# Shaping a nanobody against a Paenibacillaceae metallophosphoesterase

The surface this nanobody covers is a set of strands and loops lying beside a helix, where hydrophobic side chains mix with acidic and basic ones. It belongs to a metallophosphoesterase from Paenibacillaceae, and the sequence shown may be one domain of that protein.

Target sequence: MMISQKEEVYTTVHDQEVVLLDMNQGKYFGLEGAAMALWNELSQGPVTTSAILEKWKTIYDQAEDELNSLLTQSLEELTAKRLVVVDT

Starting nanobody: QWQLVESGGGLVQAGGSLRLSCTASGFTGDIKKIGWYRQTAGNEREWVAFIRSDGSILYADSVKGRFTISRDNAKNTVYLQMNSLKPEDTAVYYCAALVRPPGAAGLFEYYWGQGTPVTVSS

A model of the two together, with the target as the first chain:
């Protein structure tokens, strides 16, 4: 599954927090935890969920099933707010 | 239905002081932090000062030592005491609350007041 950041969403980092401004919705969002980590993985362009999971397995201590759950939940949250695009 | 209502803006001479107030009501999610942003014409909103839910306080470098944020939890009110004001502090000041919706894990939404203008004349 290929995912990417939606266009016209501007990212700012303040004091270890990520703040998003969605110009199309006119809304501001804050990210932390796994949602922030997922967003940052997409900063250089589209990435597959499997590639993100494999990377997370090398840098985090959590078990694979926990990392996959965090990734899935974070993707659902960002998609529900129309902040990411899933390639069909 | 939630609201953030600001007051206390106005015109003041450089070196003067103003106190802004923001009253929050009607929020059903967890408020992670509440405080102030400001905006000048043609620019993005910039954060100024916040109180987090754990009581920790954060100031932008440009206002440290001049501005003081405080909270009265009984009144759901946040104050910004602005001292030693400079013309560069001229902006519309927005009360902002970062709220975690029920059931969300890592995504928060900003809620905004209508803004209170502050003009600092030289």

Read every structure here as a model, and every effect on binding as a prediction from it rather than a measurement. Numbering is sequential along each chain and follows no antibody scheme.

The binder's third complementarity-determining region, CDR3, supplies most of the starting interface. Its Gly106, Phe108 and Tyr110 pair backbone to backbone with target Glu32, Gly30 and Tyr28, respectively, while its Leu107 sits between strand and helix. CDR1 adds salt bridges, and CDR2 and the framework add packing. Each mutant is made from, and compared with, the best design so far, called the working design.

## Phenylalanine 108 to serine

Changing phenylalanine 108 to serine in CDR3 gives a mutant that scores above the starting nanobody. The ring's packing against target Gly30 and Glu32 disappears, but the backbone hydrogen bond to Gly30 remains. Elsewhere, binder Arg100 gains a salt bridge to target Glu32, binder Gly103 a backbone hydrogen bond to target Gln73, and binder Leu107 a contact with target Leu78. The smaller side chain may let the loop settle and open Glu32 to a charged partner. This mutant becomes the working design.

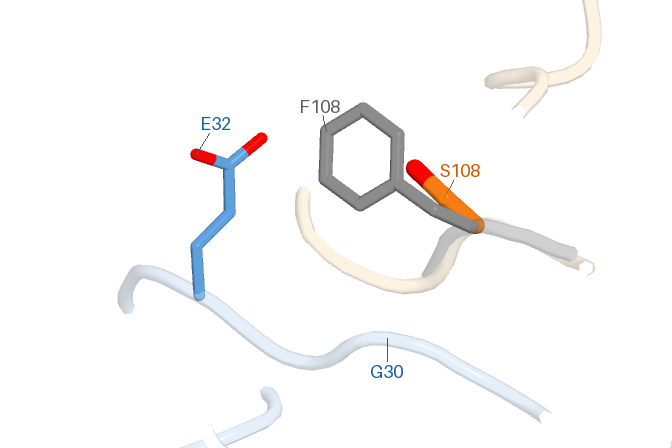
Phenylalanine 108 to serine beside target Gly30 and Glu32, with the old side chain gray, the new one orange and target residues blue. Here and below, any dashes link polar atoms that lie close in one sampled model; some don't hold up in repeat predictions, and the text doesn't count them.

## Glutamate 109 to aspartate

Shortening glutamate 109 to aspartate scores below the working design. In CDR3, glutamate rests on target Phe29 and forms salt bridges with target Lys27 and Lys81. Aspartate keeps Phe29 and Lys81 but loses Lys27, and binder Leu107 loses touch with target Leu83. Since the charge is unchanged, the shorter reach is the likely problem.

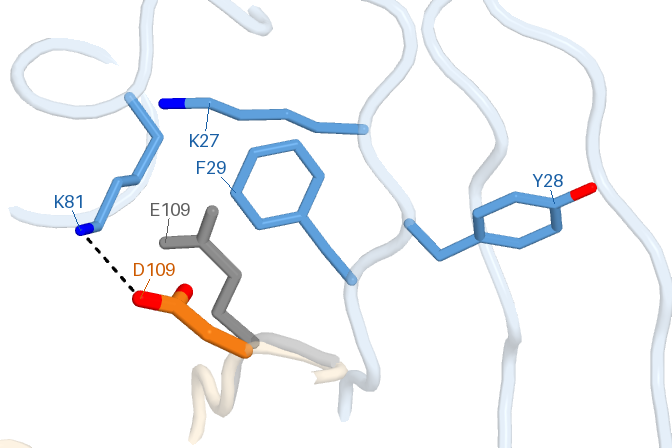
Glutamate 109 to aspartate, with target Lys27, Tyr28, Phe29 and Lys81.

## Alanine 105 to serine

The substitution of alanine 105 to serine scores about level with the working design. This CDR3 alanine lies against target Gln73 and bonds through its backbone to target Glu77. Serine keeps that bond and adds hydrogen bonds to Gln73 and Glu77. Such bonds may merely replace those the same groups make with water. Alanine stays.

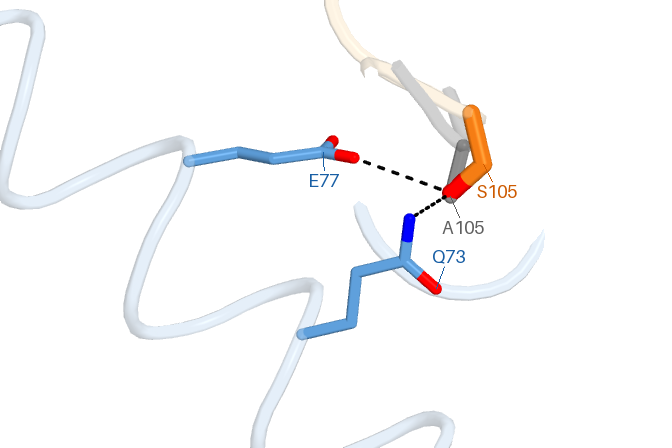
Alanine 105 to serine, next to target Gln73 and Glu77.

## Leucine 107 to tyrosine

With leucine 107 changed to tyrosine, the mutant scores far below the working design. This CDR3 leucine nestles among target Phe29, Leu31, Glu77, Leu78, Lys81 and Leu83, with its backbone bonded to Glu77. The mutant cannot be placed reliably on the target, so its contacts are unknown. A rigid, hydroxyl-tipped ring is probably too large for this mostly hydrophobic pocket.

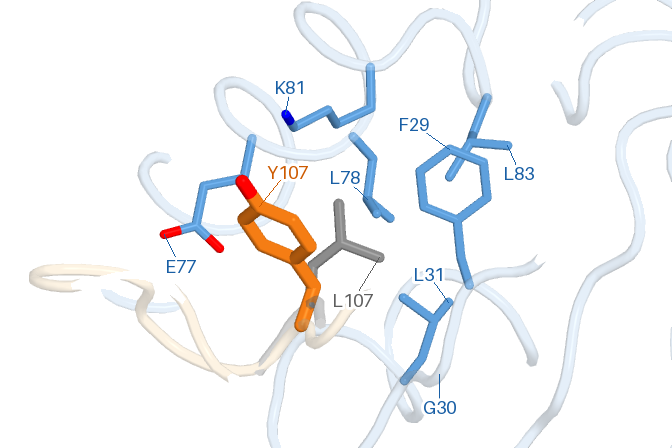
Leucine 107 to tyrosine, with target residues including Phe29, Leu31, Leu78 and Leu83.

## Leucine 107 to methionine

Changing leucine 107 to methionine scores below the working design. Methionine keeps the backbone bond and most of the pocket contacts, but no longer meets target Phe29. Hydrophobicity alone seems insufficient: a flexible, unbranched chain may fill the space less well than leucine's forked tip.

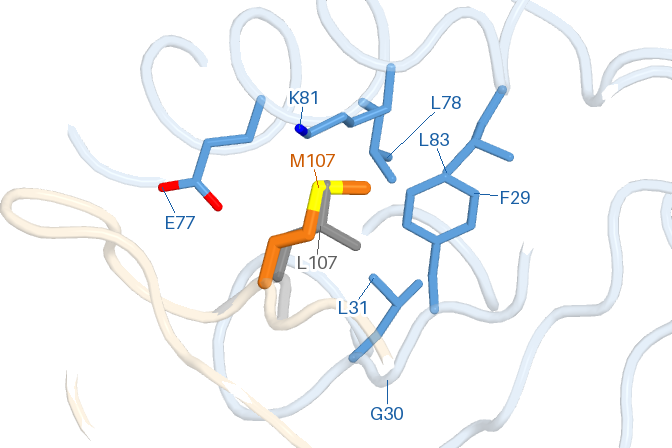
Leucine 107 to methionine, among target Phe29, Leu31, Glu77, Leu78, Lys81 and Leu83.

## Leucine 107 to isoleucine

The mutant taking leucine 107 to isoleucine scores on a par with the working design. Isoleucine holds target Leu31, Glu77, Leu78 and Lys81 but gives up Phe29 and Leu83, and binder Gly103 loses its bond to target Gln73. The contacts do not explain why it fares better than methionine, though a branched aliphatic shape may suit the pocket. Leucine is retained.

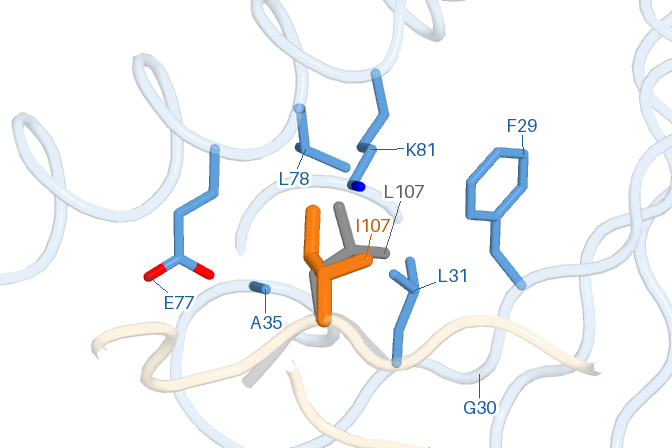
Leucine 107 to isoleucine, near target Phe29, Leu31, Ala35, Glu77, Leu78 and Lys81.

## Arginine 52 to lysine

In CDR2, switching arginine 52 to lysine scores about the same as the working design. Either side chain forms a salt bridge with Asp15 in a target loop, which suggests that this site accepts either form of positive charge. Arginine remains.

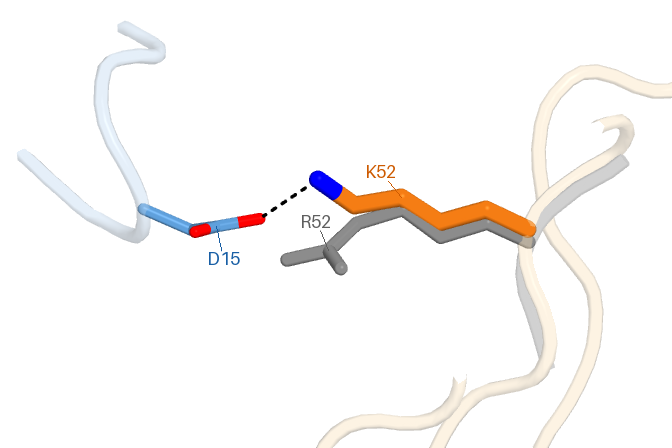
Arginine 52 to lysine, beside target Asp15.

## Alanine 104 to proline

Converting alanine 104 to proline in CDR3 scores below the working design. Alanine only grazes target Gln73 and Glu77. Proline packs against Gln73, and binder Ala105 now leans on Glu77, but the backbone hydrogen bonds from binder Gly103 to Gln73 and from binder Gly106 to Glu77 are lost. Proline restricts the backbone and may bend the loop away from its preferred fit along the helix.

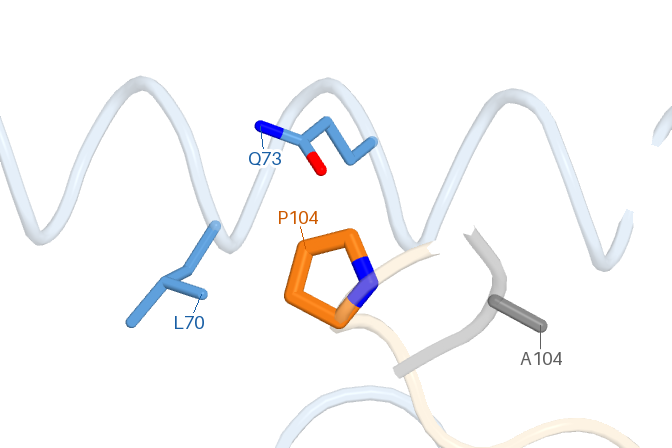
Alanine 104 to proline, with the old binder overlaid on the new pose, near target Leu70 and Gln73.

## Leucine 98 to phenylalanine

Enlarging leucine 98 to phenylalanine yields a mutant that scores far below the working design. Leucine, near the start of CDR3, makes only glancing contact with target Glu17 and Gly30. Modelling finds no dependable arrangement for the mutant complex. Light contact need not mean spare room, and the ring may crowd the target or the binder's own loop.

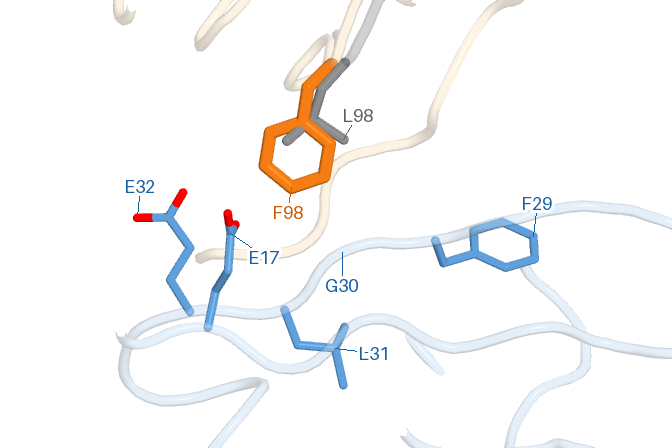
Leucine 98 to phenylalanine, with target Glu17 and Phe29 through Glu32.

## Lysine 33 to arginine

The CDR1 substitution of lysine 33 to arginine scores below the working design. Each residue forms a salt bridge with target Glu17, so the contacts leave the drop unexplained. Position 52 tolerates an exchange between these same amino acids, a reminder that how conservative a substitution is depends on its site.

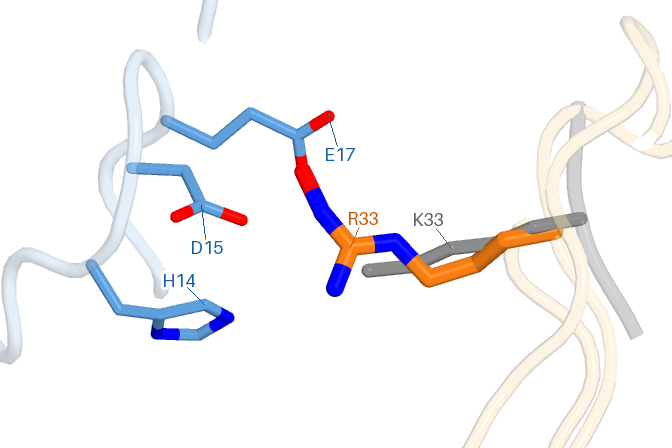
Lysine 33 to arginine, alongside target His14, Asp15 and Glu17.

## Tyrosine 110 to valine

Changing tyrosine 110 to valine scores far below the working design. The CDR3 tyrosine spreads across target Val19, Tyr28 and Phe29 and pairs its backbone with Tyr28. No trustworthy binding geometry emerges with valine. Although valine suits strands, it is probably too short to cover the patch beneath the ring.

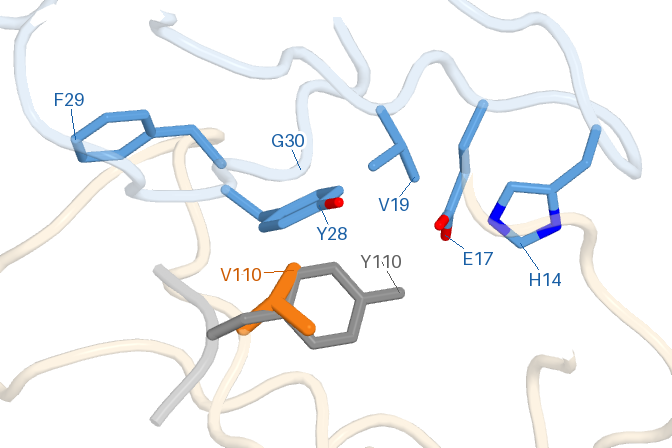
Tyrosine 110 to valine, with target residues including Val19, Tyr28 and Phe29.

## Glutamate 109 to tyrosine

This mutant, glutamate 109 to tyrosine, scores far below the working design. Glutamate links target Lys27 and Lys81 while lying on Phe29, whereas the mutant's placement is too uncertain to assign contacts. A neutral ring cannot form those salt bridges, and its bulk may also disturb the backbone pairing on either side.

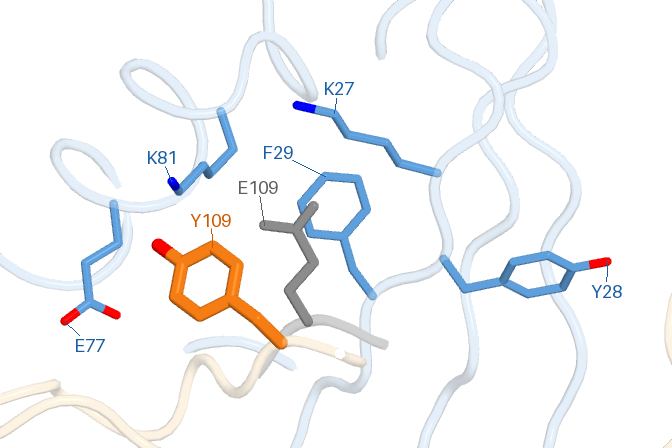
Glutamate 109 to tyrosine, near target Lys27, Tyr28, Phe29, Glu77 and Lys81.

## Alanine 104 to methionine

Lengthening alanine 104 to methionine scores far above the working design. Where alanine hardly reaches the helix, methionine lies against target Glu77 and Lys81. Charged residues have hydrocarbon stems, and a flexible nonpolar chain can pack along them without constraining the backbone as proline does.

That packing appears to outweigh losses nearby: binder Gly103 and Ala105 let go of target Gln73, and binder Leu107 parts from target Leu83. Met104 joins Ser108 in the working design.

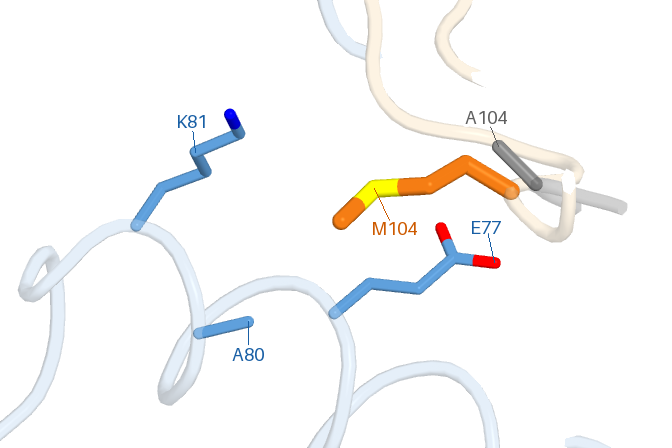
Alanine 104 to methionine, beside target Glu77, Ala80 and Lys81.

## Proline 101 to glutamate

When proline 101 changes to glutamate, the mutant scores above the working design. This CDR3 proline has no consistent contact with the target, but glutamate forms a salt bridge with target Lys81. Binder Gly103 regains its bond to target Gln73, binder Leu107 again meets target Leu83, and the binder's framework Trp47 picks up target Asp15. The new charge pair probably helps, as may a freer backbone. Glu101 is carried forward.

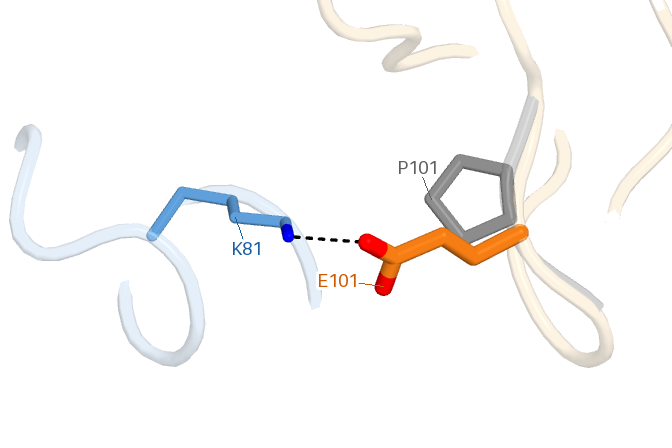
Proline 101 to glutamate, with target Lys81.

## Leucine 107 to lysine

Switching leucine 107 to lysine scores far below the working design. Leucine occupies the pocket lined by target Phe29, Leu31, Leu78 and Leu83, while the lysine mutant has no convincing docked position. The cost of burying a positive charge among nonpolar groups, close to target Lys81, is a plausible cause.

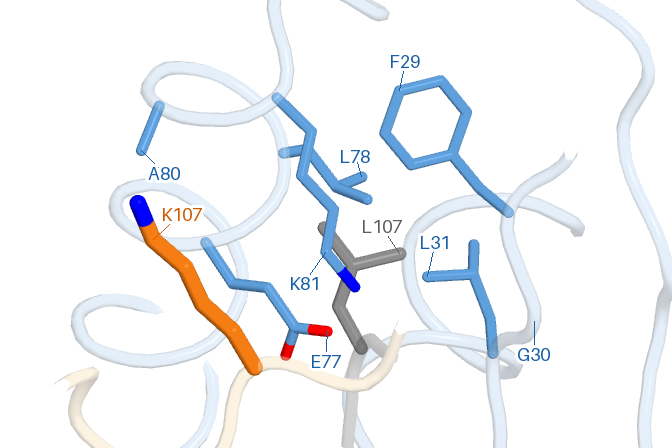
Leucine 107 to lysine, among target Phe29, Leu31, Glu77, Leu78 and Lys81.

## Glycine 106 to isoleucine

The CDR3 substitution of glycine 106 to isoleucine scores far below the working design. Isoleucine adds packing against target Ala35, Gln73, Ser74 and Glu77 and keeps glycine's backbone bond to Glu77, but the backbone pairing with target Glu32 breaks. Also lost are the salt bridges from binder Lys32 to target Glu32 and from binder Glu101 to target Lys81, and the bond from binder Gly103 to target Gln73. The added bulk seems to wedge the loop out of position.

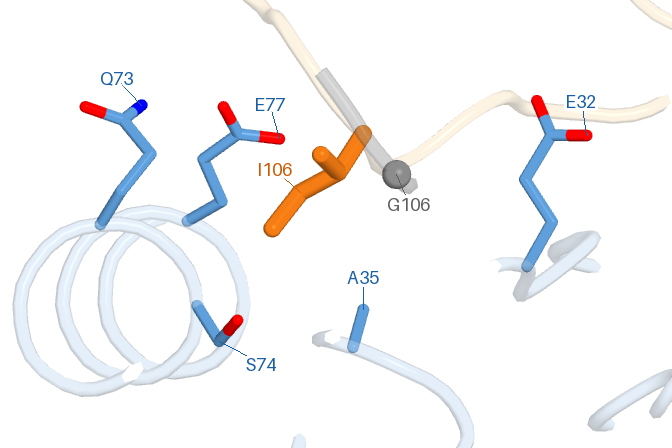
Glycine 106 to isoleucine, with target Glu32, Ala35, Gln73, Ser74 and Glu77.

## Glutamate 109 to threonine

Taking glutamate 109 to threonine scores below the working design. Threonine still rests on target Phe29 but cannot form salt bridges with target Lys27 and Lys81. Binder Trp47 also loses target Asp15, and binder Leu107 loses target Leu83. Together with the aspartate and tyrosine mutants, this suggests that the position needs negative charge as well as reach.

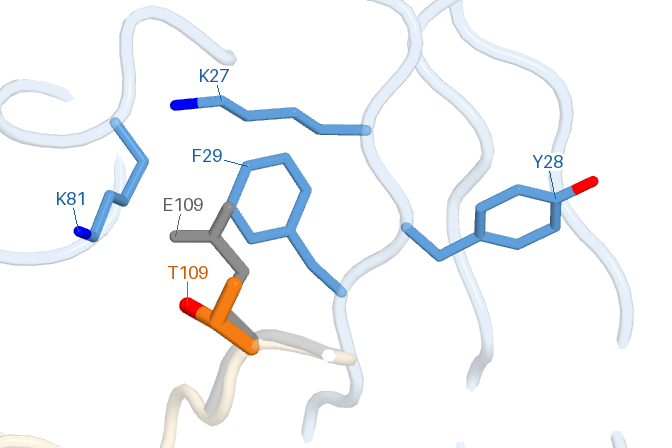
Glutamate 109 to threonine, beside target Lys27, Tyr28, Phe29 and Lys81.

## The resulting nanobody

The best design overall combines phenylalanine 108 to serine, alanine 104 to methionine and proline 101 to glutamate, all in CDR3. It scores far above the starting nanobody, and its interface is predicted with confidence.

Final sequence: QWQLVESGGGLVQAGGSLRLSCTASGFTGDIKKIGWYRQTAGNEREWVAFIRSDGSILYADSVKGRFTISRDNAKNTVYLQMNSLKPEDTAVYYCAALVREPGMAGLSEYYWGQGTPVTVSS

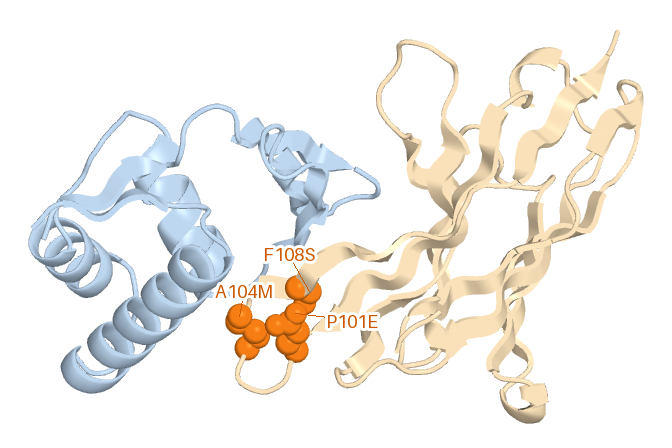
The whole final complex, with the target pale blue, the binder pale orange and the side chains that differ from the start as orange spheres.

## What this target wants from a binder

The predictions favor a CDR3 that pairs its backbone with target Tyr28, Gly30 and Glu32 while lying against the neighboring helix. On the binder, they point to a branched aliphatic residue at 107, leucine or isoleucine, for the pocket, and to tyrosine's broad ring at 110 for the strand surface. They prefer small residues alongside, glycine at 106 and serine at 108, and a flexible nonpolar methionine at 104 against target Glu77 and Lys81.

Around this core, the models favor complementary charges. Binder Glu109 spans target Lys27 and Lys81, and binder Glu101 also engages Lys81. Binder Lys32 and Arg100 meet target Glu32. Lysine is preferred to arginine at binder position 33, opposite target Glu17, while either serves at binder position 52.

The predictions argue against tyrosine, lysine or methionine at binder position 107, a shorter or neutral residue at 109, and a small one at 110. They also disfavor added bulk at 98 or 106 and proline at 104. Above all, they caution against new packing that costs CDR3 its backbone-to-backbone pairing with the target.